Design review: a minibinder for a winged helix-turn-helix transcriptional regulator

The target is a winged helix-turn-helix transcriptional regulator from Candidatus Egerieicola. Every structure and binding outcome below was computed from predicted models; none has been measured in the laboratory.

Target sequence: MDPDSSVGAQVGRLQHLIWRRMEASASACGISGAQGQILLFILRNPTVYQKDLEKTFHLRPSTATGLLKRMEKNGLICRENCKEDARLKQLIPTQRGRELYSQVHQETERTEALLTKGISSEEMETFFRVITKMQQNLVSDCCKSNQPKSENEGG
Starting binder sequence: GDKEVRKEYLNQWFELIDLAREYIKSGGDPKLRKKVVKIFKKILGFLSKHPEKSGFNGAELYDFVERNVRDDKKLYKLLMKAYREWKAAQ

Computed backbone of the complex, before any changes:
Amino acid sequence: MDPDSSVGAQVGRLQHLIWRRMEASASACGISGAQGQILLFILRNPTVYQKDLEKTFHLRPSTATGLLKRMEKNGLICRENCKEDARLKQLIPTQRGRELYSQVHQETERTEALLTKGISSEEMETFFRVITKMQQNLVSDCCKSNQPKSENEGG
Amino acid sequence: GDKEVRKEYLNQWFELIDLAREYIKSGGDPKLRKKVVKIFKKILGFLSKHPEKSGFNGAELYDFVERNVRDDKKLYKLLMKAYREWKAAQ
């Protein structure tokens, strides 16, 4: 048994496996993993503009524009003028977009079931407690970066 | 089966999203607010009737409220009250 994998390496490997599964699922529907994630976001939020996607997915405007044009061409979304502000165009899912959302969401649920297979609820509770503490440790250290710098404390 | 339950949940979810969009466009019409609350509660009831067959656990409803409704004090209070009462009954 190789015990010496770091937390970062193990979490990174798990995240990579999950992402590859999501990308394969999206590809089977004829879209990219990025398009699938954007579709999930659009169908979970009543009012979505391109800037919301740029912020949420850390995309440059040109990258977001290209992705959205391809999604429009593929019939997943359309743009609709906002009556209260004609300068803004909402991203509206089409019927095909809603059908693909159902498939992408179903595969997400299936992946969660596979991830937890054979793991007791007690073990899952412990896992969530531990990973939450790890996240909190990193957040707390980020706040320490605002403290006065001390060469005597620095390793 | 499970596919039919999942499809029904998603139809109700899309109704929620569509009604919320209409409510936002209206600037907060009280009649549309009531419709949004009604469909939100309907989805919560659906989850209670189909806890394992729907494939949904209510987290997306919580996230919906926090992401899209936080700045609308009237609707936020109504939806979070419904959610908290539902969660406590689970």

Step 1. The first mutation was Gly55→Arg, in helix 3 of the binder. Following Gly55→Arg, the binder was predicted to bind the target more tightly than the starting sequence, so it became the parent sequence. Gly55 had made only slight contact with the target's Glu109. Arg55 formed a salt bridge with the target's Glu112, and nearby Lys53 of the binder now paired with Glu109. There were small losses elsewhere: Ile17 no longer touched the target's Pro46, and Asn68 gave up a hydrogen bond to Asn45. A likely reason for the gain is that a long side chain could reach the target where glycine had nothing to offer. Whether its positive charge mattered could not be told from this step alone.

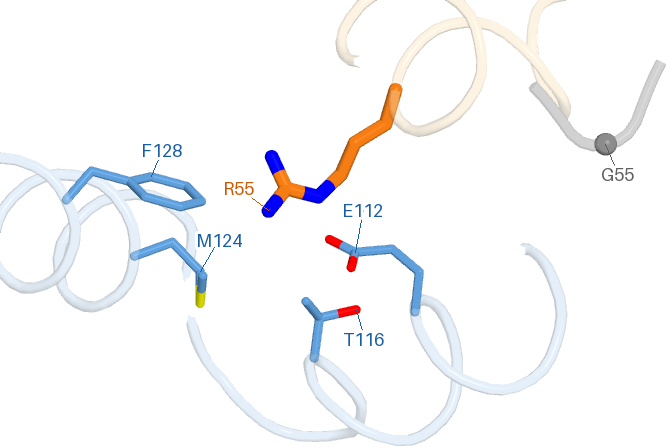
Gly55→Arg, with the old side chain in gray, the new one in orange, and target residues Glu112, Thr116, Met124 and Phe128 in blue. Dashes in these pictures mark polar contacts in a single prediction; the text follows the consensus of the predictions, so the two can differ.

Step 2. Ile17→Glu changed a residue in the middle of helix 1, the binder helix that runs along the target's Leu43 to Thr47 stretch. I'd call Ile17→Glu a clear loser for predicted binding, with a large drop, and the parent sequence stayed as it was. Ile17 had rested against the target's Arg44. Glu17 instead sat against Leu43 and Pro46, and the whole binder shifted in its modelled position. With that shift, Arg21 lost its contact with Ile92, Lys53 its contact with Glu109, and Arg67 its hydrogen bond to the backbone of Arg44. The probable cause is that a charged side chain was a poor match for the nonpolar surfaces of Leu43 and Pro46.

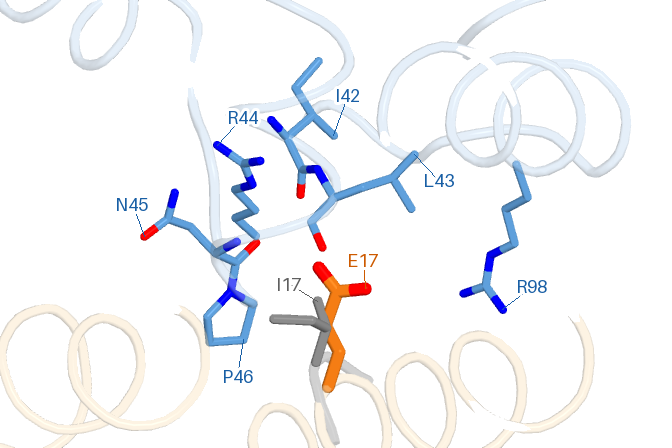
Ile17→Glu in helix 1, shown with target residues Ile42, Leu43, Arg44, Asn45, Pro46 and Arg98.

Step 3. Arg6→Ser shortened a side chain near the start of helix 1. Modeling suggested that, upon Arg6→Ser, the binder retained its affinity for the target, and the parent sequence was kept. Arg6 had lain against the target's Gln106, while Ser6 had no lasting contact at all. Other binder residues rearranged around the gap. Asn57 picked up hydrogen bonds to His105 and Glu109, whereas Tyr9 and Glu60 lost their contacts with His105, and Lys53 moved away from Glu109. The new hydrogen bonds may have offset what was lost, which would explain a level result.

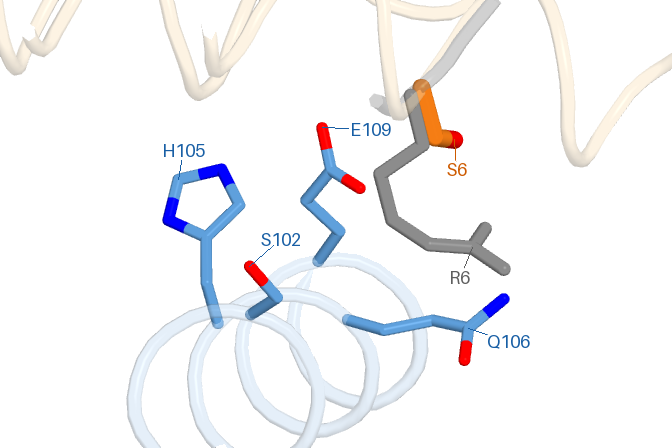
Arg6→Ser, shown with target residues Ser102, His105, Gln106 and Glu109.

Step 4. Ile17→Val returned to position 17 with a side chain that was still nonpolar but slightly smaller. The Ile17→Val substitution was predicted to reduce affinity for the target, and the parent sequence was retained. Val17 touched the target's Pro46, where isoleucine had touched Arg44. Asn68 exchanged its hydrogen bond to the backbone of Arg44 for one to Asn45, and Lys53 lost its contact with Glu109. The likeliest explanation is size: valine is nonpolar, as the site seems to prefer, but it fills less space.

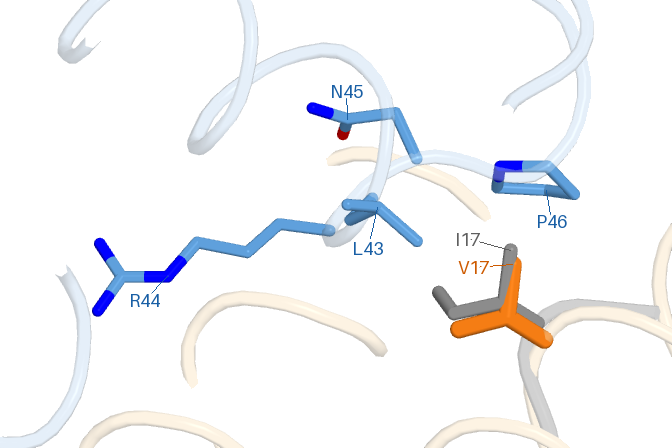
Ile17→Val, shown with target residues Leu43, Arg44, Asn45 and Pro46.

Step 5. Ala20→Phe placed a large aromatic ring on helix 1 where the parent sequence had a single methyl group. Following Ala20→Phe, the binder was predicted to bind the target much less tightly, and the mutation was not carried forward. Both alanine and phenylalanine touched the target's Pro46, so the contact itself survived. Its neighbors were disturbed, however: Ile24 lost its hold on Pro46, and Ile17 moved from Arg44 to Pro46. The ring was probably too bulky for a place where the helix lies close to the target, pushing aside side chains that had shared the same proline.

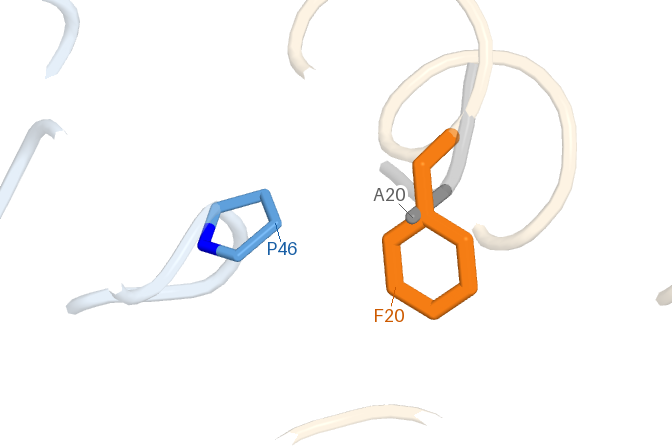
Ala20→Phe, shown with target residue Pro46.

Step 6. Two mutations were made together, Ile17→Met/Asn57→Phe, one in helix 1 and one in helix 3. I'd call Ile17→Met/Asn57→Phe a winner for predicted binding, and the double mutant became the new parent sequence. Met17 lay against the target's Asn45 and Pro46, in place of isoleucine's contact with Arg44. Phe57 covered His105, which Asn57 had scarcely met. Arg6 also gained a hydrogen bond to His105, and Asn68 one to Asn45. Methionine's longer nonpolar chain and phenylalanine's aromatic ring both plausibly suited their neighbors, but the two were never tried apart, so the gain cannot be assigned to either.

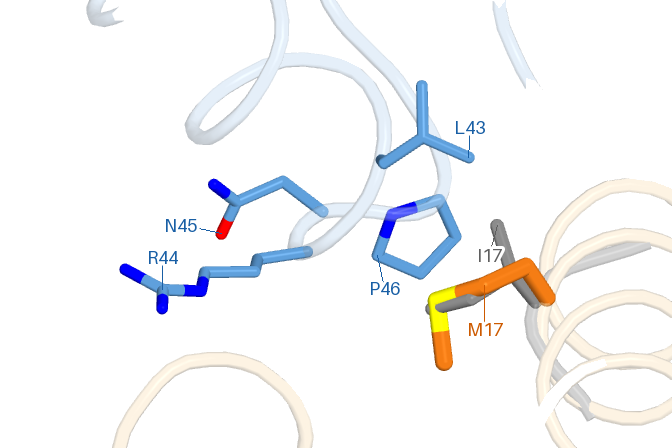
Ile17→Met, shown with target residues Leu43, Arg44, Asn45 and Pro46.

Step 7. Lys34→Glu reversed a charge in helix 2 of the binder. Modeling suggested that, upon Lys34→Glu, the binder retained its affinity for the target, and the parent sequence did not change. Neither Lys34 nor Glu34 had a steady contact with the target. The one recorded difference was a new contact between the binder's Arg21 and the target's Gln90. The simplest reading is that position 34 lies outside the interface, so its charge had little to act on.

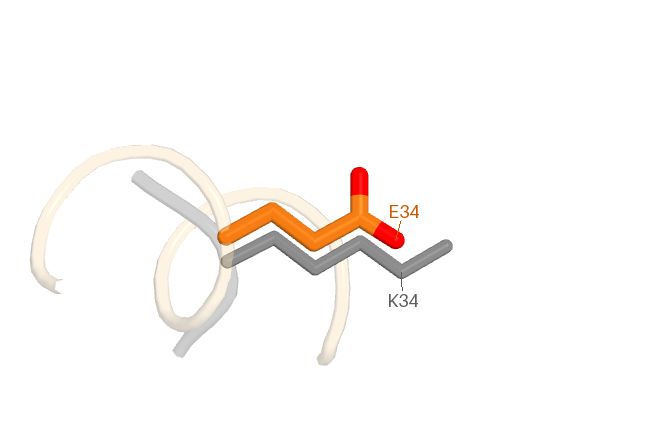
Lys34→Glu in helix 2, with no target residue close enough to be drawn.

Step 8. Phe56→Tyr added a hydroxyl group to an aromatic side chain in helix 3. The Phe56→Tyr substitution was predicted to be neutral with respect to affinity for the target, so the parent sequence kept Phe56. Phe56 had rested against the target's His105, Thr108, Glu109 and Glu112. Tyr56 kept all of these except His105 and added hydrogen bonds to Arg44 and Thr108, while Glu60 formed a salt bridge with Arg44. Both residues carry an aromatic ring of similar size, which may be why the exchange cost nothing; the extra polar contacts brought no visible gain.

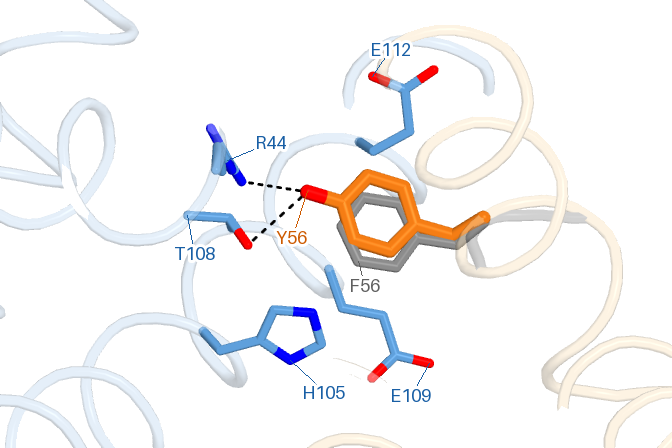
Phe56→Tyr, shown with target residues Arg44, His105, Thr108, Glu109 and Glu112.

Step 9. Arg6→Leu/Arg21→Tyr replaced two arginines in helix 1 at once. Following Arg6→Leu/Arg21→Tyr, the binder was predicted to bind the target far less tightly, and the parent sequence stood. Arg6 had bridged to the target's Glu109, hydrogen-bonded to His105 and touched Gln106; Leu6 had no steady contact. Arg21 had hydrogen-bonded to the backbone of Pro46 and lain against Pro46 and Ile92. In the new model the binder sat in a different place, with Tyr21 against the target's Ser27, Gly30, Ile31 and Ser32. Losing two positive, polar side chains probably weakened the original arrangement, but the pair does not show which loss mattered more.

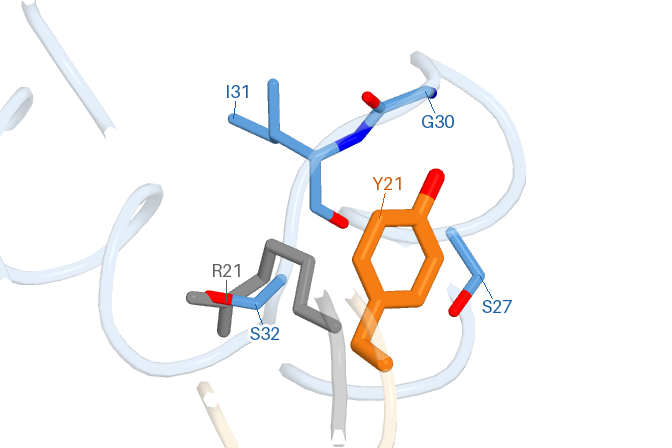
Arg21→Tyr, with the old binder laid onto the new pose, shown with target residues Ser27, Gly30, Ile31 and Ser32.

Step 10. Phe14→Gln exchanged an aromatic side chain in helix 1 for a polar one. I'd call Phe14→Gln a loser for predicted binding, and it was dropped. Phe14 had reached three target residues, Leu43, Arg98 and Tyr101, while Gln14 kept only Arg98. Glu60 gained a salt bridge with Arg44, and Trp13 touched Arg44 as well. Arg21 also moved away from the like-charged Arg98, yet these changes did not make up the difference. Glutamine is polar and lacks a ring, so it was probably a weak substitute beside Leu43 and Tyr101.

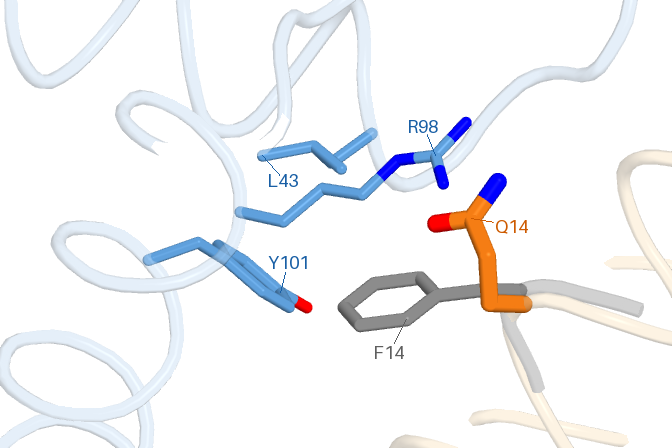
Phe14→Gln, shown with target residues Leu43, Arg98 and Tyr101.

Step 11. Arg67→Lys swapped one positively charged residue for another in helix 3. Modeling suggested that, upon Arg67→Lys, the binder held its affinity for the target, and the parent sequence was left alone. Arg67 had hydrogen-bonded to Asn45 and to the backbone of Arg44. Lys67 kept contact with Asn45 but made neither hydrogen bond. Lysine preserves the charge and much of the length, which may be enough here; the lost hydrogen bonds apparently counted for little in the prediction.

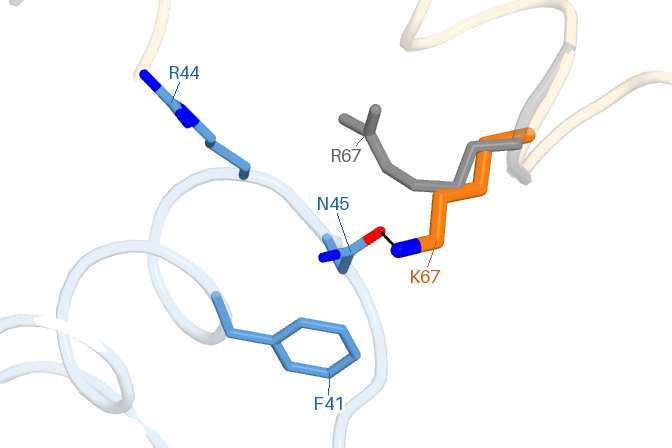
Arg67→Lys, shown with target residues Phe41, Arg44 and Asn45.

Step 12. Trp13→Tyr/Arg55→Thr combined a smaller aromatic residue in helix 1 with a shorter, uncharged one in helix 3. The Trp13→Tyr/Arg55→Thr pair was predicted to reduce affinity for the target, and the parent sequence was kept. Tyr13 preserved tryptophan's hydrogen bond to the backbone of Leu43. Thr55 lost arginine's contact with Thr116. Farther off, Phe64 came away from Pro46, and both Arg67 and Asn68 lost hydrogen bonds to Asn45, while Ile24 gained Thr47 and Glu60 gained Tyr101. Both new side chains were smaller, which may have loosened the fit, but the blame cannot be divided between them.

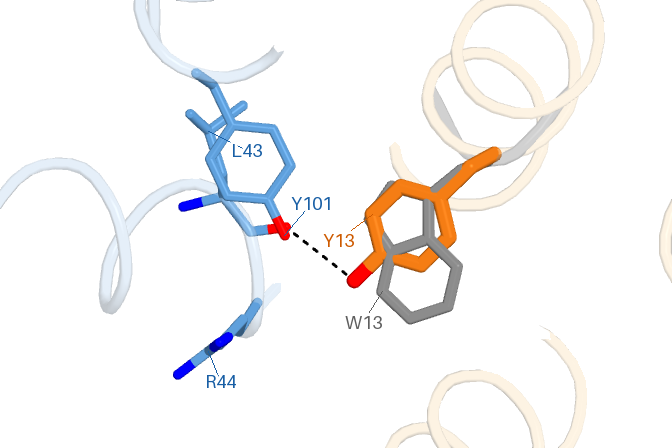
Trp13→Tyr, shown with target residues Leu43, Arg44 and Tyr101.

Step 13. Ala20→Ile tested a medium-sized nonpolar side chain at position 20. Following Ala20→Ile, the binder was predicted to bind the target less tightly, and alanine remained. Ile20 still touched the target's Pro46, but Met17 lost its own contact there. As with phenylalanine at this position, the added bulk seems to have crowded a neighbor rather than added useful surface, although the drop was smaller this time.

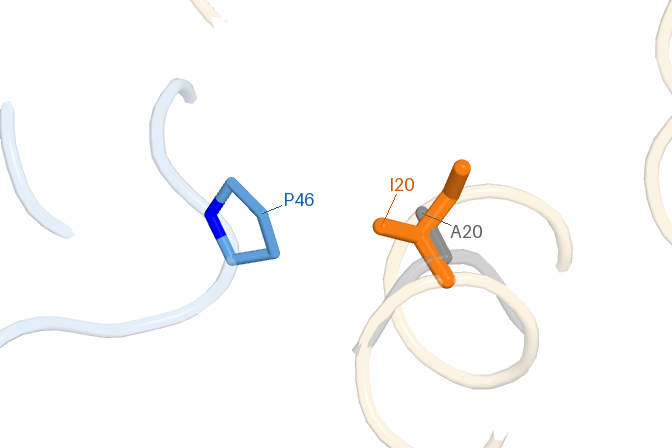
Ala20→Ile, shown with target residue Pro46.

Step 14. Phe14→Leu kept position 14 nonpolar but removed the ring. I'd call Phe14→Leu a loser for predicted binding, and the parent sequence retained Phe14. Leu14 touched only Arg98, losing Leu43 and Tyr101 just as glutamine had. Asp18 also lost its salt bridge with Arg98, and Arg21 its contact with Ile92, while Glu60 gained a salt bridge with Arg44. Being nonpolar was evidently not sufficient, and the size of the aromatic ring is the likely missing feature.

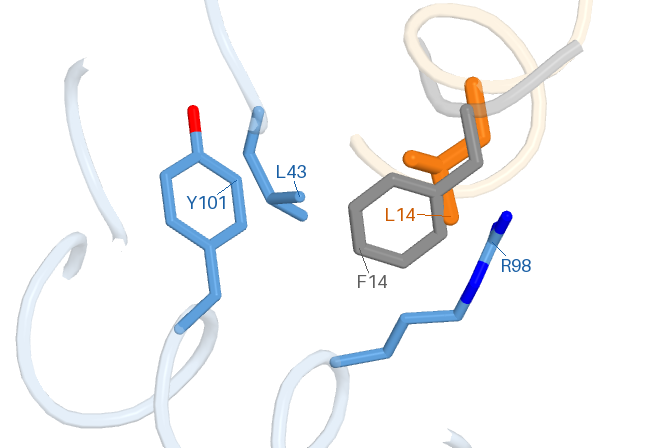
Phe14→Leu, shown with target residues Leu43, Arg98 and Tyr101.

Step 15. Arg21→Phe changed position 21 by itself, replacing a long charged side chain with an aromatic one. Modeling suggested that, upon Arg21→Phe, the binder lost a great deal of affinity for the target, and the mutation was rejected. Phe21 still lay against Pro46 and added Gln90, but it lost the hydrogen bond to the backbone of Pro46 and the contact with Ile92, and the binder shifted. Phenylalanine cannot make that side-chain hydrogen bond, which probably outweighed any relief from removing a positive charge near the target's Arg98.

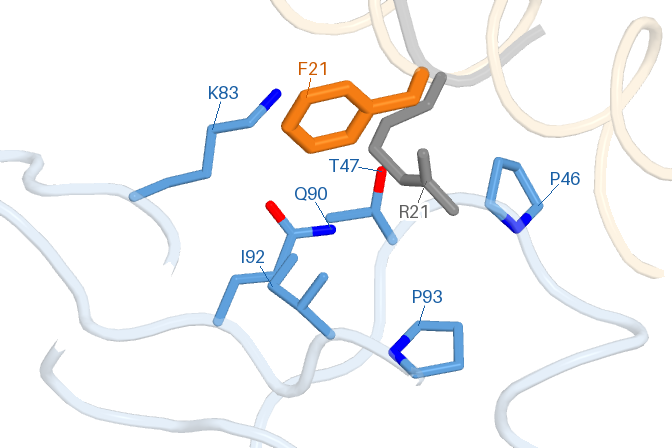
Arg21→Phe, shown with target residues Pro46, Thr47, Lys83, Gln90, Ile92 and Pro93.

Step 16. Arg55→Asn put a short, uncharged residue where the first step had placed arginine. The Arg55→Asn substitution was predicted to be neutral with respect to affinity for the target, and the parent sequence was unchanged. Arg55 had touched Thr116 in this parent; Asn55 had no steady contact, while Arg21 gained one with Gln90. The charge at position 55 was therefore probably not essential in this setting.

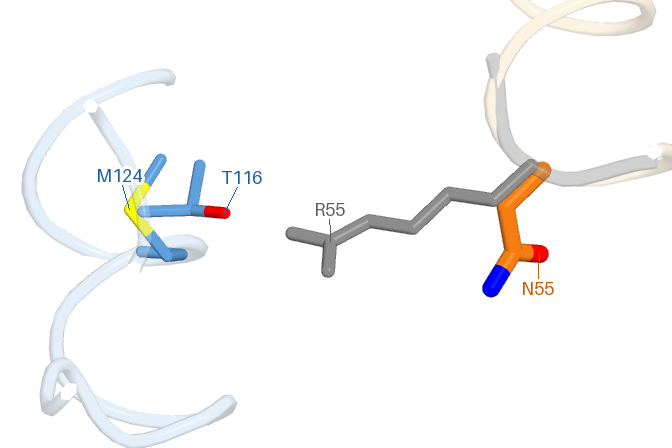
Arg55→Asn, shown with target residues Thr116 and Met124.

The best design overall was the double mutant from step 6, which carried Gly55→Arg, Ile17→Met and Asn57→Phe. It was predicted to bind far better than the starting sequence.

Final binder sequence: GDKEVRKEYLNQWFELMDLAREYIKSGGDPKLRKKVVKIFKKILGFLSKHPEKSRFFGAELYDFVERNVRDDKKLYKLLMKAYREWKAAQ

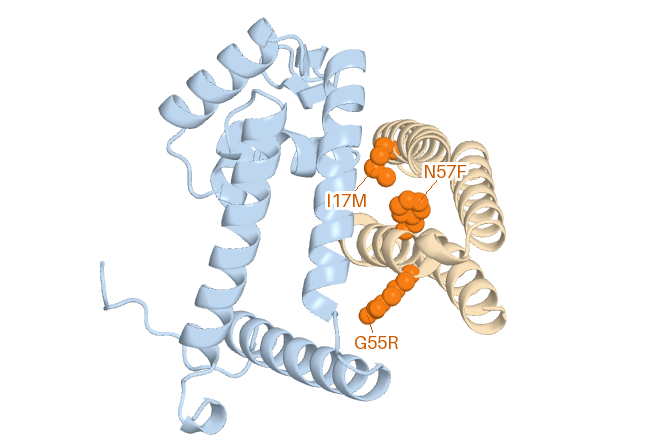
The whole final complex, with the target in pale blue, the binder in pale orange, and the side chains that differ from the start as orange spheres.

What this target wants from a binder, as far as the predictions go, is a helix 1 fitted closely against Leu43 to Pro46 and the Arg98 to His105 region. Position 14 favored phenylalanine, since both a polar and a smaller nonpolar replacement lost ground. Position 20 favored alanine, and larger side chains are best avoided there. Position 21 favored arginine, which could hydrogen-bond to the backbone of Pro46; phenylalanine was strongly disfavored. Position 17 called for a nonpolar side chain of good size: valine fell short and glutamate did far worse, while methionine appeared in the best design only alongside Phe57.

Helix 3 was more forgiving. Position 56 accepted either phenylalanine or tyrosine, and position 67 either arginine or lysine. At position 55, arginine improved on glycine, but asparagine later matched it, so the salt bridge seen at first should not be taken as a requirement. Phe57 against His105 looks promising but unproven alone, as does the need for tryptophan at position 13. Arg6 could be replaced by serine in an earlier parent, so its contacts with His105 and Glu109 may be useful without being essential. Position 34 seems free to serve other purposes, such as solubility.